# Shaping an antibody around a helical arginine

An arginine stands out from a helix of our target, with a run of greasy side chains on one side and glutamines on the other. The target is an Acinetobacter apis protein, or one domain of it, annotated as polyketide cyclase / dehydrase and lipid transport. Every structure and outcome here is computed, and none is measured.

Target: MGIQAKRLESDVWSRLMIQVLKNLVHHMKKHLFSATINTQVIIDRPCDQVWQHFQSVSSHPHWNHFLHFDRFPTQVDEQISVTLNHHQHTFKMTPQVTQFSEGLLAWKGKLFIHGLFNGYHQFKCQAINKNSTLFTQSEYFSGLLVPLFYRQVIQPTQAHFEQMNHAFKHYLESHH

Starting antibody Fv: VH: QVQLQESGPGLVKPSQTLSLTCTVSAYSNSIEYYWNWIRQHPGKGLEWIGYINVLGFTSYNPSLKSRVTISRDTSKNQFSLKLSSVTAADTAVYYCARERALEGALSWGQGTTLTVSS VL: DIQMTQSPSSLSASVGDRVTITCRASQNVYNDLAWYQQKPGKVPKPLIYSGSNLQSGVPSRFSGSGSGTDFTLTISSLQPEDVATYFCHQLSWYGQTFGAGTKLELK

In silico complex, binder last:
């Protein structure tokens, strides 16, 4: 009985299988599918006020029923806890902040391992004039699994962003 | 060019389960495709029944959901429709169709007539 | 359930005419709308996807426009081979629905 030989052969096959999986993930990234959601709303309030309220997580339960922050991030590379209420289901994520500055927050989240389904989410405030703001919410989805989730995840996300944007607008414009 | 061909019994009695099969030439396990069933009632428009994708994810027309099962046979390049408790209202031409997910374009099968009659 | 209201139900036009067919959704379907052509005895053929994108191999006289709830299929200069039934298809996650169709005939 070659017990040592069988274990050694198994260890070699395990390492080869890991390398095959890494190569498949790399190949999948080269064959990425993508989808983009761009939504925006005009808020009749100064840009600094819009952004200040957006940063105030304590205000979010009054208008934000889709996307729940544990804490508002303070820097790039920070991991934050986000809860999504997606059509009767709740999903918890730990996205990593990729952009953070005045009037701009972006992050990258992933579903599953090794970039099979990634989301790049951005919130942006831009002044139109002293008293009006363009609030933009967008998502770029990428990965091999994008088509599998297009109808059940990506399409509903469009509607959720629109609803969130309008609720935020209504909230701000009603309190001033 | 993909070709889709429906097959089934042609005639089914009320209260039975109809069963249709779609055979796909030039089959692809591509994750970008959704495999649909659609029907057209006599003198009426088209009605979407549901879809299945390569991993078995399904979505059904809410009006039919309690009676519909769509499944696939990965070994035979086929996907199937079962509709239970049929009535005369289920008489229609049944189509299978391939949907390219990110575009929503359908490639339609030839259609097969199914009649529900005593 | 999203209702698609398509008009007109039938239309007669001459070769060279500009033809317009409309679909209205009962709620916002964004750009998730396709148009199909079905000639008598033939399977449906996709023309337009995502509201305005021309399917490969479809003549450039066909165009789609609109978003949200109001969509239009236009044939800029009708040809004899365009005699068919045309219908729209919304592909929202709530469930897909079709317009009732427009029968296009030559005068």
């Amino acid at each position: 009985m070659g017990i040592q030989a069988k274990r050694l052969e198994s260890d070699v096959w395990s390492r080869l299988m890991i390398q095959v999986l890494k190569n498949l993930v790399h190949h999948m990234k080269k064959h990425l599918f993508s989808a983009t959601i761009n939504t925006q709303v005009i808020i009749d309030r100064p840009c600094d006020q819009v952004w200040q309220h957006f940063q105030s997580v304590s205000s979010h339960p009054h208008w934000n029923h889709f996307l729940h922050f544990d804490r508002f991030p303070t820097q790039v590379d920070e991991q934050i806890s986000v809860t999504l209420n997606h059509h009767q289901h709740t999903f918890k994520m730990t996205p990593q902040v990729t952009q953070f500055s005045e009037g701009l927050l972006a992050w990258k989240g992933k579903l599953f391992i090794h970039g099979l389904f990634n989301g790049y989410h951005q919130f942006k405030c831009q002044a139109i004039n002293k008293n009006s703001t363009l609030f933009t919410q967008s998502e770029y989805f990428s990965g091999l699994l994008v088509p599998l989730f297009y109808r059940q995840v990506i399409q509903p996300t469009q509607a959720h962003f629109e609803q969130m944007n309008h609720a935020f607008k209504h909230y701000l414009e009603s309190h001033h | 060019q993909v070709q889709l061909q429906e097959s089934g019994p042609g005639l089914v009695k009320p209260s039975q389960t109809l069963s249709l099969t779609c055979t796909v030439s030039a089959y692809s396990n591509s994750i970008e495709y959704y495999w649909n069933w659609i029907r057209q009632h006599p003198g009426k428009g088209l009605e979407w029944i549901g879809y299945i994708n390569v991993l078995g994810f399904t979505s059904y027309n809410p009006s039919l959901k309690s009676r519909v099962t769509i499944s696939r046979d990965t070994s035979k390049n086929q996907f199937s429709l079962k509709l239970s408790s049929v009535t005369a209202a289920d008489t229609a031409v049944y189509y299978c169709a391939r949907e390219r997910a990110l575009e929503g374009a359908l490639s339609w099968g030839q259609g097969t007539t199914l009649t529900v009659s005593s | 359930d999203i209702q698609m209201t398509q008009s007109p139900s039938s239309l007669s036009a001459s070769v060279g005419d500009r033809v317009t067919i409309t679909c209205r959704a009962s709620q916002n379907v964004y750009n998730d709308l396709a148009w199909y052509q079905q000639k008598p005895g033939k399977v449906p053929k996709p023309l337009i996807y995502s509201g305005s994108n021309l399917q490969s191999g479809v003549p450039s006289r066909f165009s789609g426009s609109g978003s949200g709830t109001d969509f239009t299929l236009t044939i800029s200069s009708l040809q004899p081979e365009d005699v068919a039934t045309y219908f729209c298809h919304q592909l929202s996650w709530y469930g897909q629905t079709f317009g009732a169709g427009t029968k296009l005939e030559l005068k």

Numbering runs sequentially along each chain, not by an antibody scheme. Binder residues are marked heavy or light; unmarked ones are the target's. Each variant is built on, and compared with, the best design so far.

## Variant 1

Heavy Ala101 rests on Pro147, and light Asp32 hydrogen-bonds to Gln155. What happens to binding with heavy alanine 101 to glycine and light aspartate 32 to leucine?

Prediction: Binding decreases, and no reliable pose emerges. Glycine gives up a methyl group and leucine's side chain cannot hydrogen-bond, so either could be responsible.

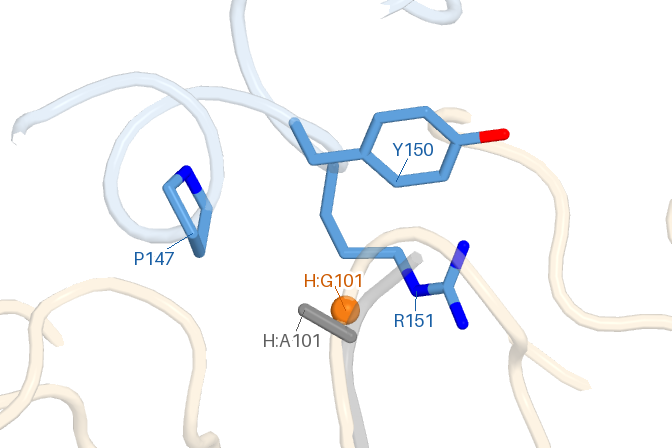
Heavy alanine 101 to glycine, overlaid on the earlier pose near Pro147, with the old side chain gray, the new orange and target residues blue. Throughout, dashed lines are the polar contacts of just the one model drawn; the description keeps to bonds found in a majority of the models.

## Variant 2

Heavy Leu102 sits against Phe33, Val146 and Tyr150; light Ser92 grazes Gln155. With heavy leucine 102 to tryptophan and light serine 92 to threonine, does the binder hold on any differently?

Prediction: Yes, it loses much of its hold and cannot be placed confidently. Tryptophan may be too bulky here, though threonine could also contribute.

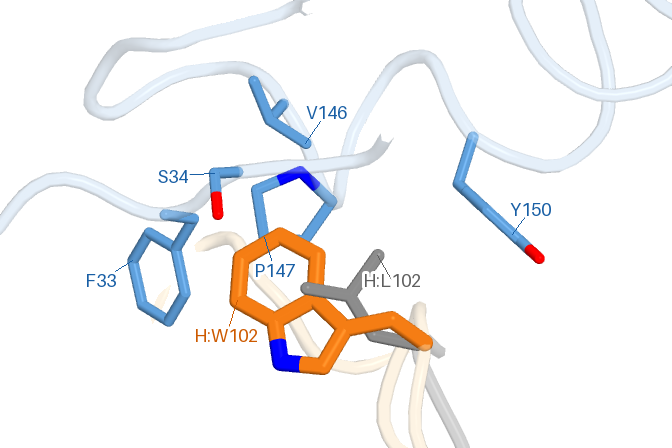
Heavy leucine 102 to tryptophan, overlaid on the earlier pose near Phe33, Val146 and Tyr150.

## Variant 3

Heavy Leu102 changes again, alongside light Tyr30, which lies over Gln158, Ala159 and Glu162. Would heavy leucine 102 to phenylalanine and light tyrosine 30 to glutamine be a step backward?

Prediction: No, more like standing still, so we keep the starting design. Phenylalanine leaves Phe33 but reaches Ala35, Pro147 and Ile154, while glutamine drops Glu162. Gains and losses may cancel.

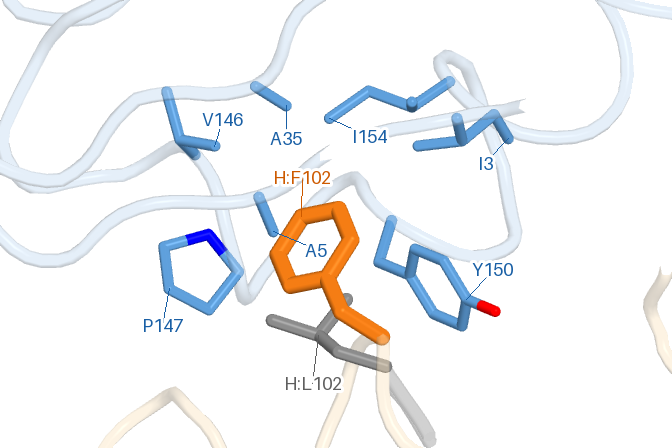
Heavy leucine 102 to phenylalanine among Ala35, Val146, Pro147, Tyr150 and Ile154.

## Variant 4

Heavy Ile31 and heavy Glu32 both contact Phe33 and Pro147. Heavy Ile31 also meets Leu145 and shares Leu148 with heavy Leu55. Take heavy isoleucine 31 to leucine, heavy glutamate 32 to leucine, heavy leucine 55 to tyrosine and, beside Gln155, light serine 92 to tyrosine. Does the association weaken or strengthen?

Prediction: It weakens sharply, leaving no trustworthy pose. A greasy surface still demands the right shape, and these side chains may not fit.

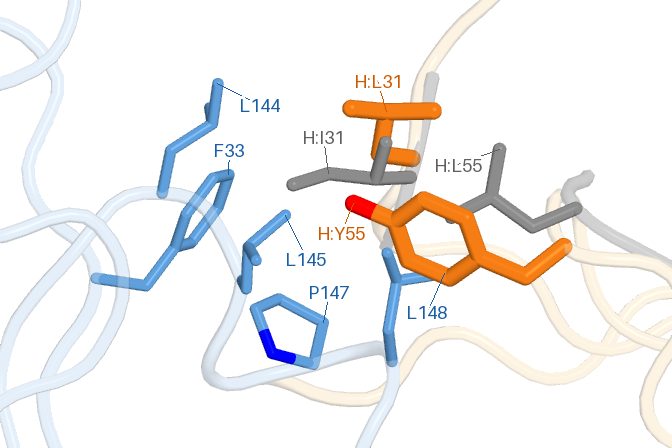
Heavy isoleucine 31 to leucine and heavy leucine 55 to tyrosine, overlaid on the earlier pose near Phe33 and Leu148.

## Variant 5

Light Trp93 covers His87, Gln155 and Pro156. Suppose we introduce light tryptophan 93 to tyrosine and, at positions already visited, heavy glutamate 32 to leucine, heavy leucine 55 to phenylalanine and light serine 92 to threonine. What happens to binding?

Prediction: Binding falls steeply, with no dependable pose. A ring at heavy 55 is again a suspect, as is the smaller ring at light 93.

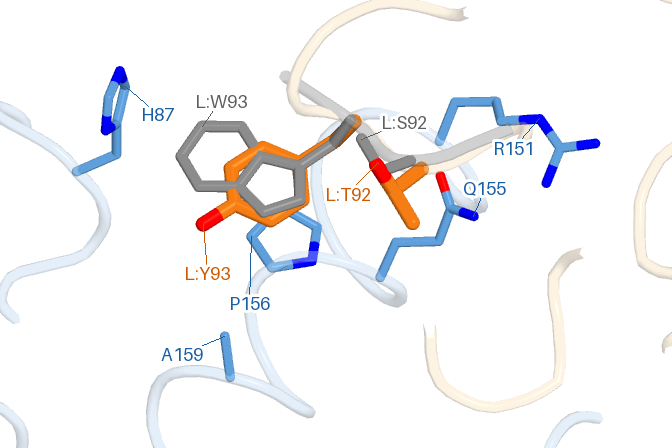
Light tryptophan 93 to tyrosine and light serine 92 to threonine, overlaid on the earlier pose near His87, Gln155 and Pro156.

## Variant 6

Heavy Tyr34 hydrogen-bonds to the backbone of Pro147 and Leu148 and leans on Arg151. Does the hold change with heavy tyrosine 34 to asparagine, heavy glutamate 32 to leucine, light serine 92 to asparagine and light tryptophan 93 to tyrosine?

Prediction: Yes, it loosens, and the pose is uncertain. The heavy 32 and light 93 replacements recur from variant 5, but neither is isolated.

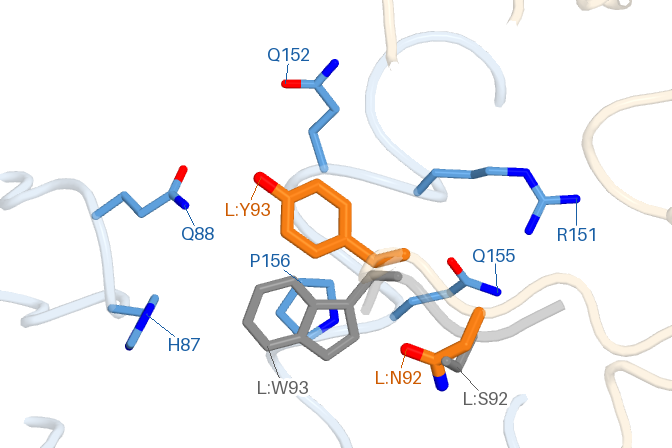
Light tryptophan 93 to tyrosine and light serine 92 to asparagine near His87, Gln155 and Pro156.

## Variant 7

Light Leu91 touches Arg151 and bonds through its backbone to Gln155; heavy Val54 brushes Leu148. Would light leucine 91 to tryptophan, heavy valine 54 to alanine, heavy leucine 102 to methionine and light serine 92 to asparagine set us back?

Prediction: No, this is a step forward, and all four carry over. Light Trp91 keeps the backbone bond and spreads across Tyr150, Arg151 and Gln155. Heavy Met102 trades Phe33 for Pro147, while the other two remain peripheral. A broad ring and a flexible chain plausibly fit the helix better.

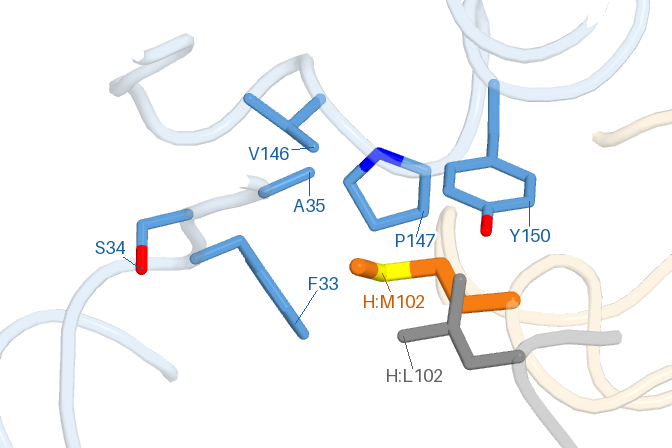
Heavy leucine 102 to methionine beside Val146, Pro147 and Tyr150.

## Variant 8

Heavy Ser30 has no steady contact, whereas heavy Tyr34 has those bonds to the target's backbone. Do heavy serine 30 to threonine and heavy tyrosine 34 to asparagine weaken or strengthen the association?

Prediction: They strengthen it, and both stay. Heavy Thr30 makes no lasting contact, heavy Asn34 only skims Arg151, and heavy Leu55 gains Phe149. Removing a ring may let the surfaces settle, but the contacts alone hardly explain the gain.

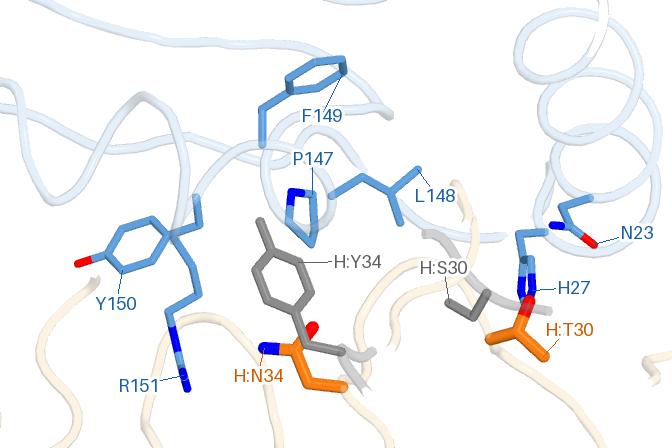
Heavy tyrosine 34 to asparagine and heavy serine 30 to threonine, with Pro147, Leu148, Phe149 and Arg151.

## Variant 9

Heavy Ala54 grazes Leu148, and heavy Leu55 nestles against Leu148 and Phe149. What do heavy alanine 54 to tryptophan and heavy leucine 55 to tyrosine do to binding?

Prediction: Binding drops sharply, and no convincing pose remains. Every variant with a ring at heavy 55 has fared badly, suggesting limited room, though other replacements always accompany it.

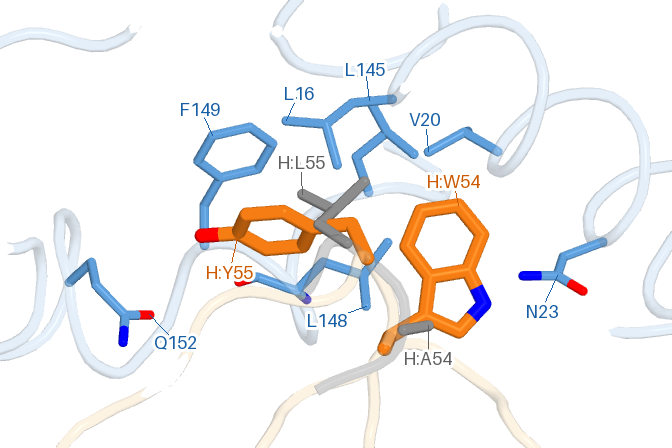
Heavy leucine 55 to tyrosine and heavy alanine 54 to tryptophan, overlaid on the earlier pose near Leu148 and Phe149.

## Variant 10

Heavy Glu32 now just brushes Phe33 and Pro147; light Tyr94 has no steady partner. With heavy glutamate 32 to isoleucine and light tyrosine 94 to glutamate, is the hold any different?

Prediction: Not really, and neither is adopted. Isoleucine settles onto Phe33 and Pro147, while light Glu94 stays clear. Light Trp91 replaces heavy Ala101 in bonding to Arg151, and light Trp93 loses its backbone bond to Gln155, perhaps offsetting the better packing.

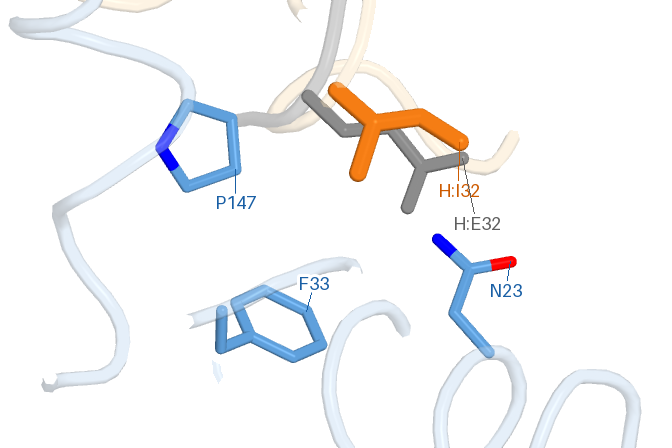
Heavy glutamate 32 to isoleucine near Phe33 and Pro147, with the old binder overlaid on the new pose.

## Variant 11

Heavy Ile31 contacts Leu148. Heavy Ala101 bonds through its backbone to Arg151, which heavy Asn34 and heavy Gly104 skim. Would heavy isoleucine 31 to tyrosine, heavy asparagine 34 to tyrosine, heavy alanine 101 to aspartate and heavy glycine 104 to methionine be a step backward?

Prediction: Yes, a long one, with no reliable pose. Every replacement adds bulk, so crowding seems likely, and aspartate brings charge near a greasy patch.

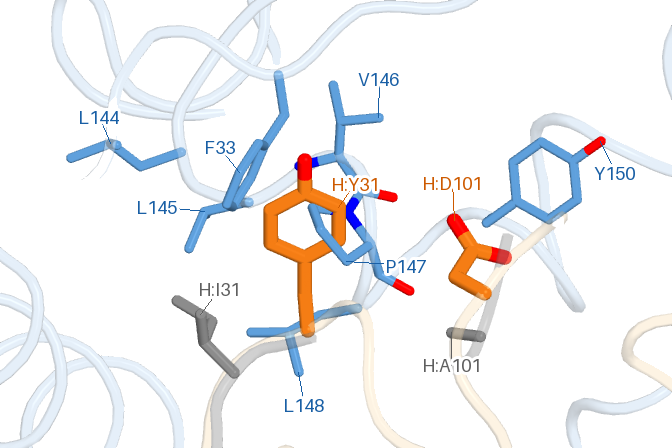
Heavy isoleucine 31 to tyrosine and heavy alanine 101 to aspartate, overlaid on the earlier pose near Pro147 and Leu148.

## Variant 12

Heavy Tyr51 lies against Arg151, and light Asn92 grazes Gln155. Do heavy tyrosine 51 to phenylalanine and light asparagine 92 to arginine weaken or strengthen the association?

Prediction: They weaken it. Phenylalanine keeps Arg151, and light Arg92 bonds to Gln155's backbone and reaches Gln158. However, light Trp93 loses Gln155, and the Arg151 backbone bond passes from heavy Ala101 to light Trp91. The new contacts may cost their neighbours more than they add.

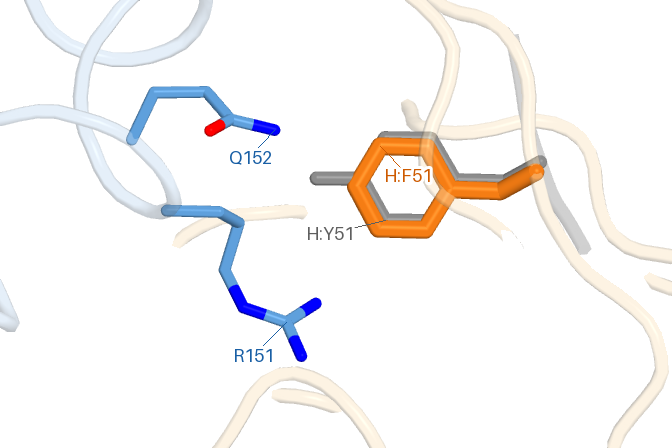
Heavy tyrosine 51 to phenylalanine beside Arg151 and Gln152.

## Variant 13

Light Asn28 brushes Glu162, and light Trp93 holds Gln155 and Pro156. Suppose we introduce light asparagine 28 to arginine and light tryptophan 93 to glutamate, plus heavy threonine 30 to serine and heavy threonine 58 to serine at positions without steady contacts. What happens to binding?

Prediction: Binding decreases greatly. Light Arg28 forms a salt bridge with Glu162, but light Glu93 scarcely reaches Gln155, the pose shifts, and heavy Leu55 and heavy Phe57 lose Phe149. The charge pair probably cannot replace tryptophan's broad surface.

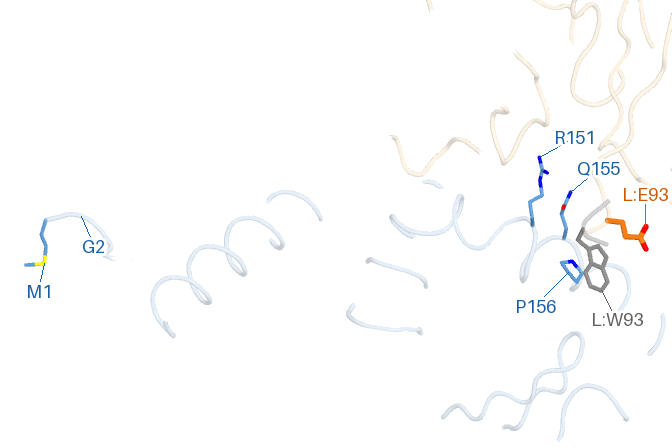
Light tryptophan 93 to glutamate near Arg151, Gln155 and Pro156.

## Variant 14

Heavy Phe57 rests on Phe149, and heavy Glu32 skims Phe33 and Pro147. Does the hold change with heavy phenylalanine 57 to isoleucine and heavy glutamate 32 to isoleucine?

Prediction: Yes, it tightens, and both carry forward. Heavy Ile32 sits on Pro147, and heavy Ile57 contacts both Phe149 and Gln152. Compact, branched side chains seem to suit this ridge. Variant 10 hints that heavy 57 matters, but its extra light-chain replacement blurs the comparison.

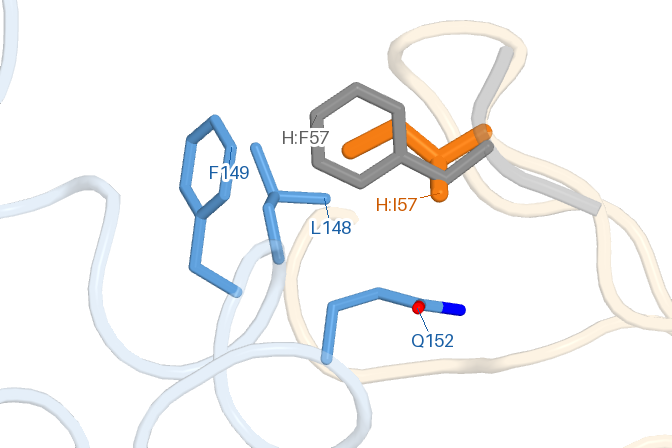
Heavy phenylalanine 57 to isoleucine near Phe149 and Gln152, with the old binder overlaid on the new pose.

## Variant 15

Heavy Tyr51 flanks Arg151, and light Asp32 hydrogen-bonds to Gln155. Would heavy tyrosine 51 to arginine and light aspartate 32 to tyrosine set us back?

Prediction: Yes, binding worsens greatly and the pose becomes unreliable. The new arginine may repel Arg151, and tyrosine may be too large to preserve aspartate's bond.

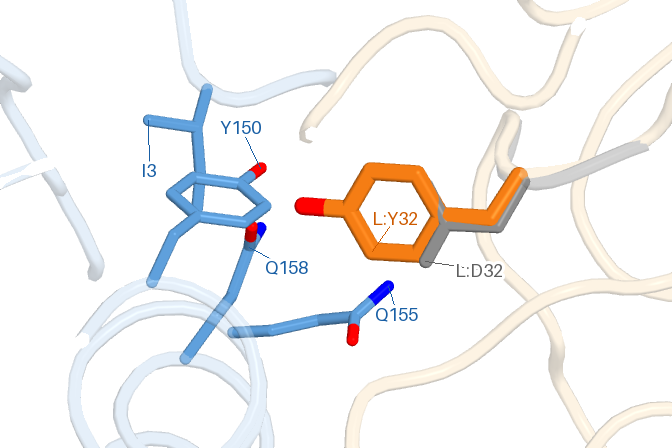
Light aspartate 32 to tyrosine, overlaid on the earlier pose near Tyr150, Gln155 and Gln158.

## Variant 16

Heavy Ile31 contacts Phe33 and Leu148; heavy Tyr51 and, faintly, heavy Gly104 meet Arg151; light Tyr94 has no steady partner. Take heavy isoleucine 31 to phenylalanine, heavy tyrosine 51 to proline, heavy glycine 104 to leucine and light tyrosine 94 to arginine. Does the association weaken or strengthen?

Prediction: It weakens greatly. Phenylalanine adds Pro147, but proline hardly reaches Arg151, and the other two make no lasting contact. The pose shifts, and backbone bonds to Arg151 and Gln155 disappear. Losing the ring beside Arg151 is one plausible cause.

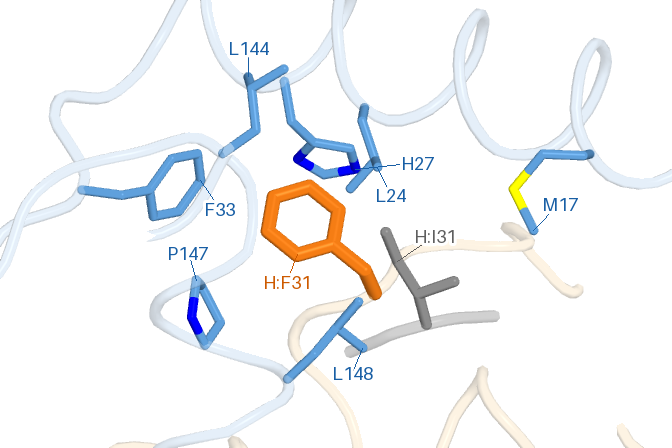
Heavy isoleucine 31 to phenylalanine among Phe33, Pro147 and Leu148.

## Variant 17

Heavy Ile32 sits on Pro147. Light Tyr30 covers Gln158, Ala159 and Glu162, hydrogen-bonding to the last. With heavy isoleucine 32 to valine and light tyrosine 30 to glycine, is the hold any different?

Prediction: Yes, it is far weaker. Valine keeps Pro147 and gains Leu148, which heavy Ile31 loses. Glycine abandons its whole patch, the likelier cause, since glutamine retained part of it in variant 3 without a net loss.

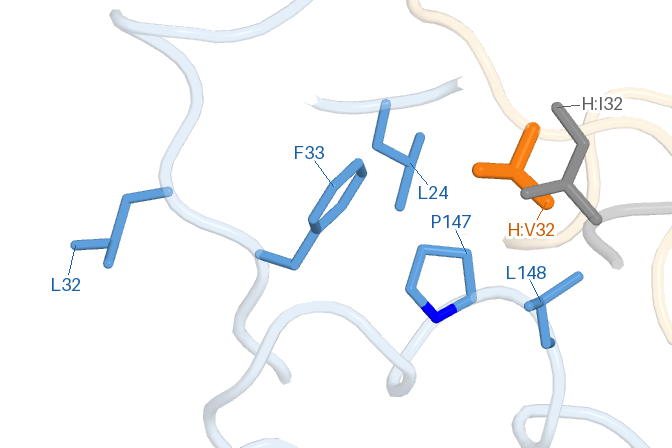
Heavy isoleucine 32 to valine near Phe33, Pro147 and Leu148.

## What this target wants

The best design is variant 14, which includes the replacements from variants 7 and 8. It is predicted to bind far better than the start, with a confidently modelled interface.

Final design: VH: QVQLQESGPGLVKPSQTLSLTCTVSAYSNTIIYNWNWIRQHPGKGLEWIGYINALGITSYNPSLKSRVTISRDTSKNQFSLKLSSVTAADTAVYYCARERAMEGALSWGQGTTLTVSS VL: DIQMTQSPSSLSASVGDRVTITCRASQNVYNDLAWYQQKPGKVPKPLIYSGSNLQSGVPSRFSGSGSGTDFTLTISSLQPEDVATYFCHQWNWYGQTFGAGTKLELK

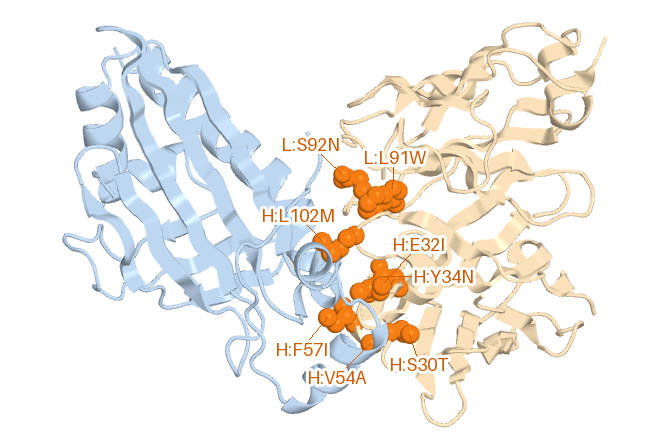
The final complex, with the target pale blue, the binder pale orange and side chains that differ from the start as orange spheres.

The predictions favor surrounding Arg151 with a salt bridge from heavy Glu99, a backbone bond from small heavy Ala101, and the rings of heavy Tyr51 and light Trp91. For Phe33 and the greasy stretch from Val146 to Tyr150, they favor moderately sized, nonaromatic side chains: isoleucine at heavy 31, 32 and 57, leucine at heavy 55 and methionine at heavy 102. Heavy Asn53 adds a bond to Leu148's backbone.

Further along the helix, they favor light Asp32 bonding to Gln155, light Trp93 covering Gln155 and Pro156, and light Tyr30 reaching from Gln158 to Glu162.

They disfavor rings at heavy 31 and 55, crowding or positive charge beside Arg151, and stripping away the light chain's aromatic contacts. Because replacements always come in groups, each preference remains an inference.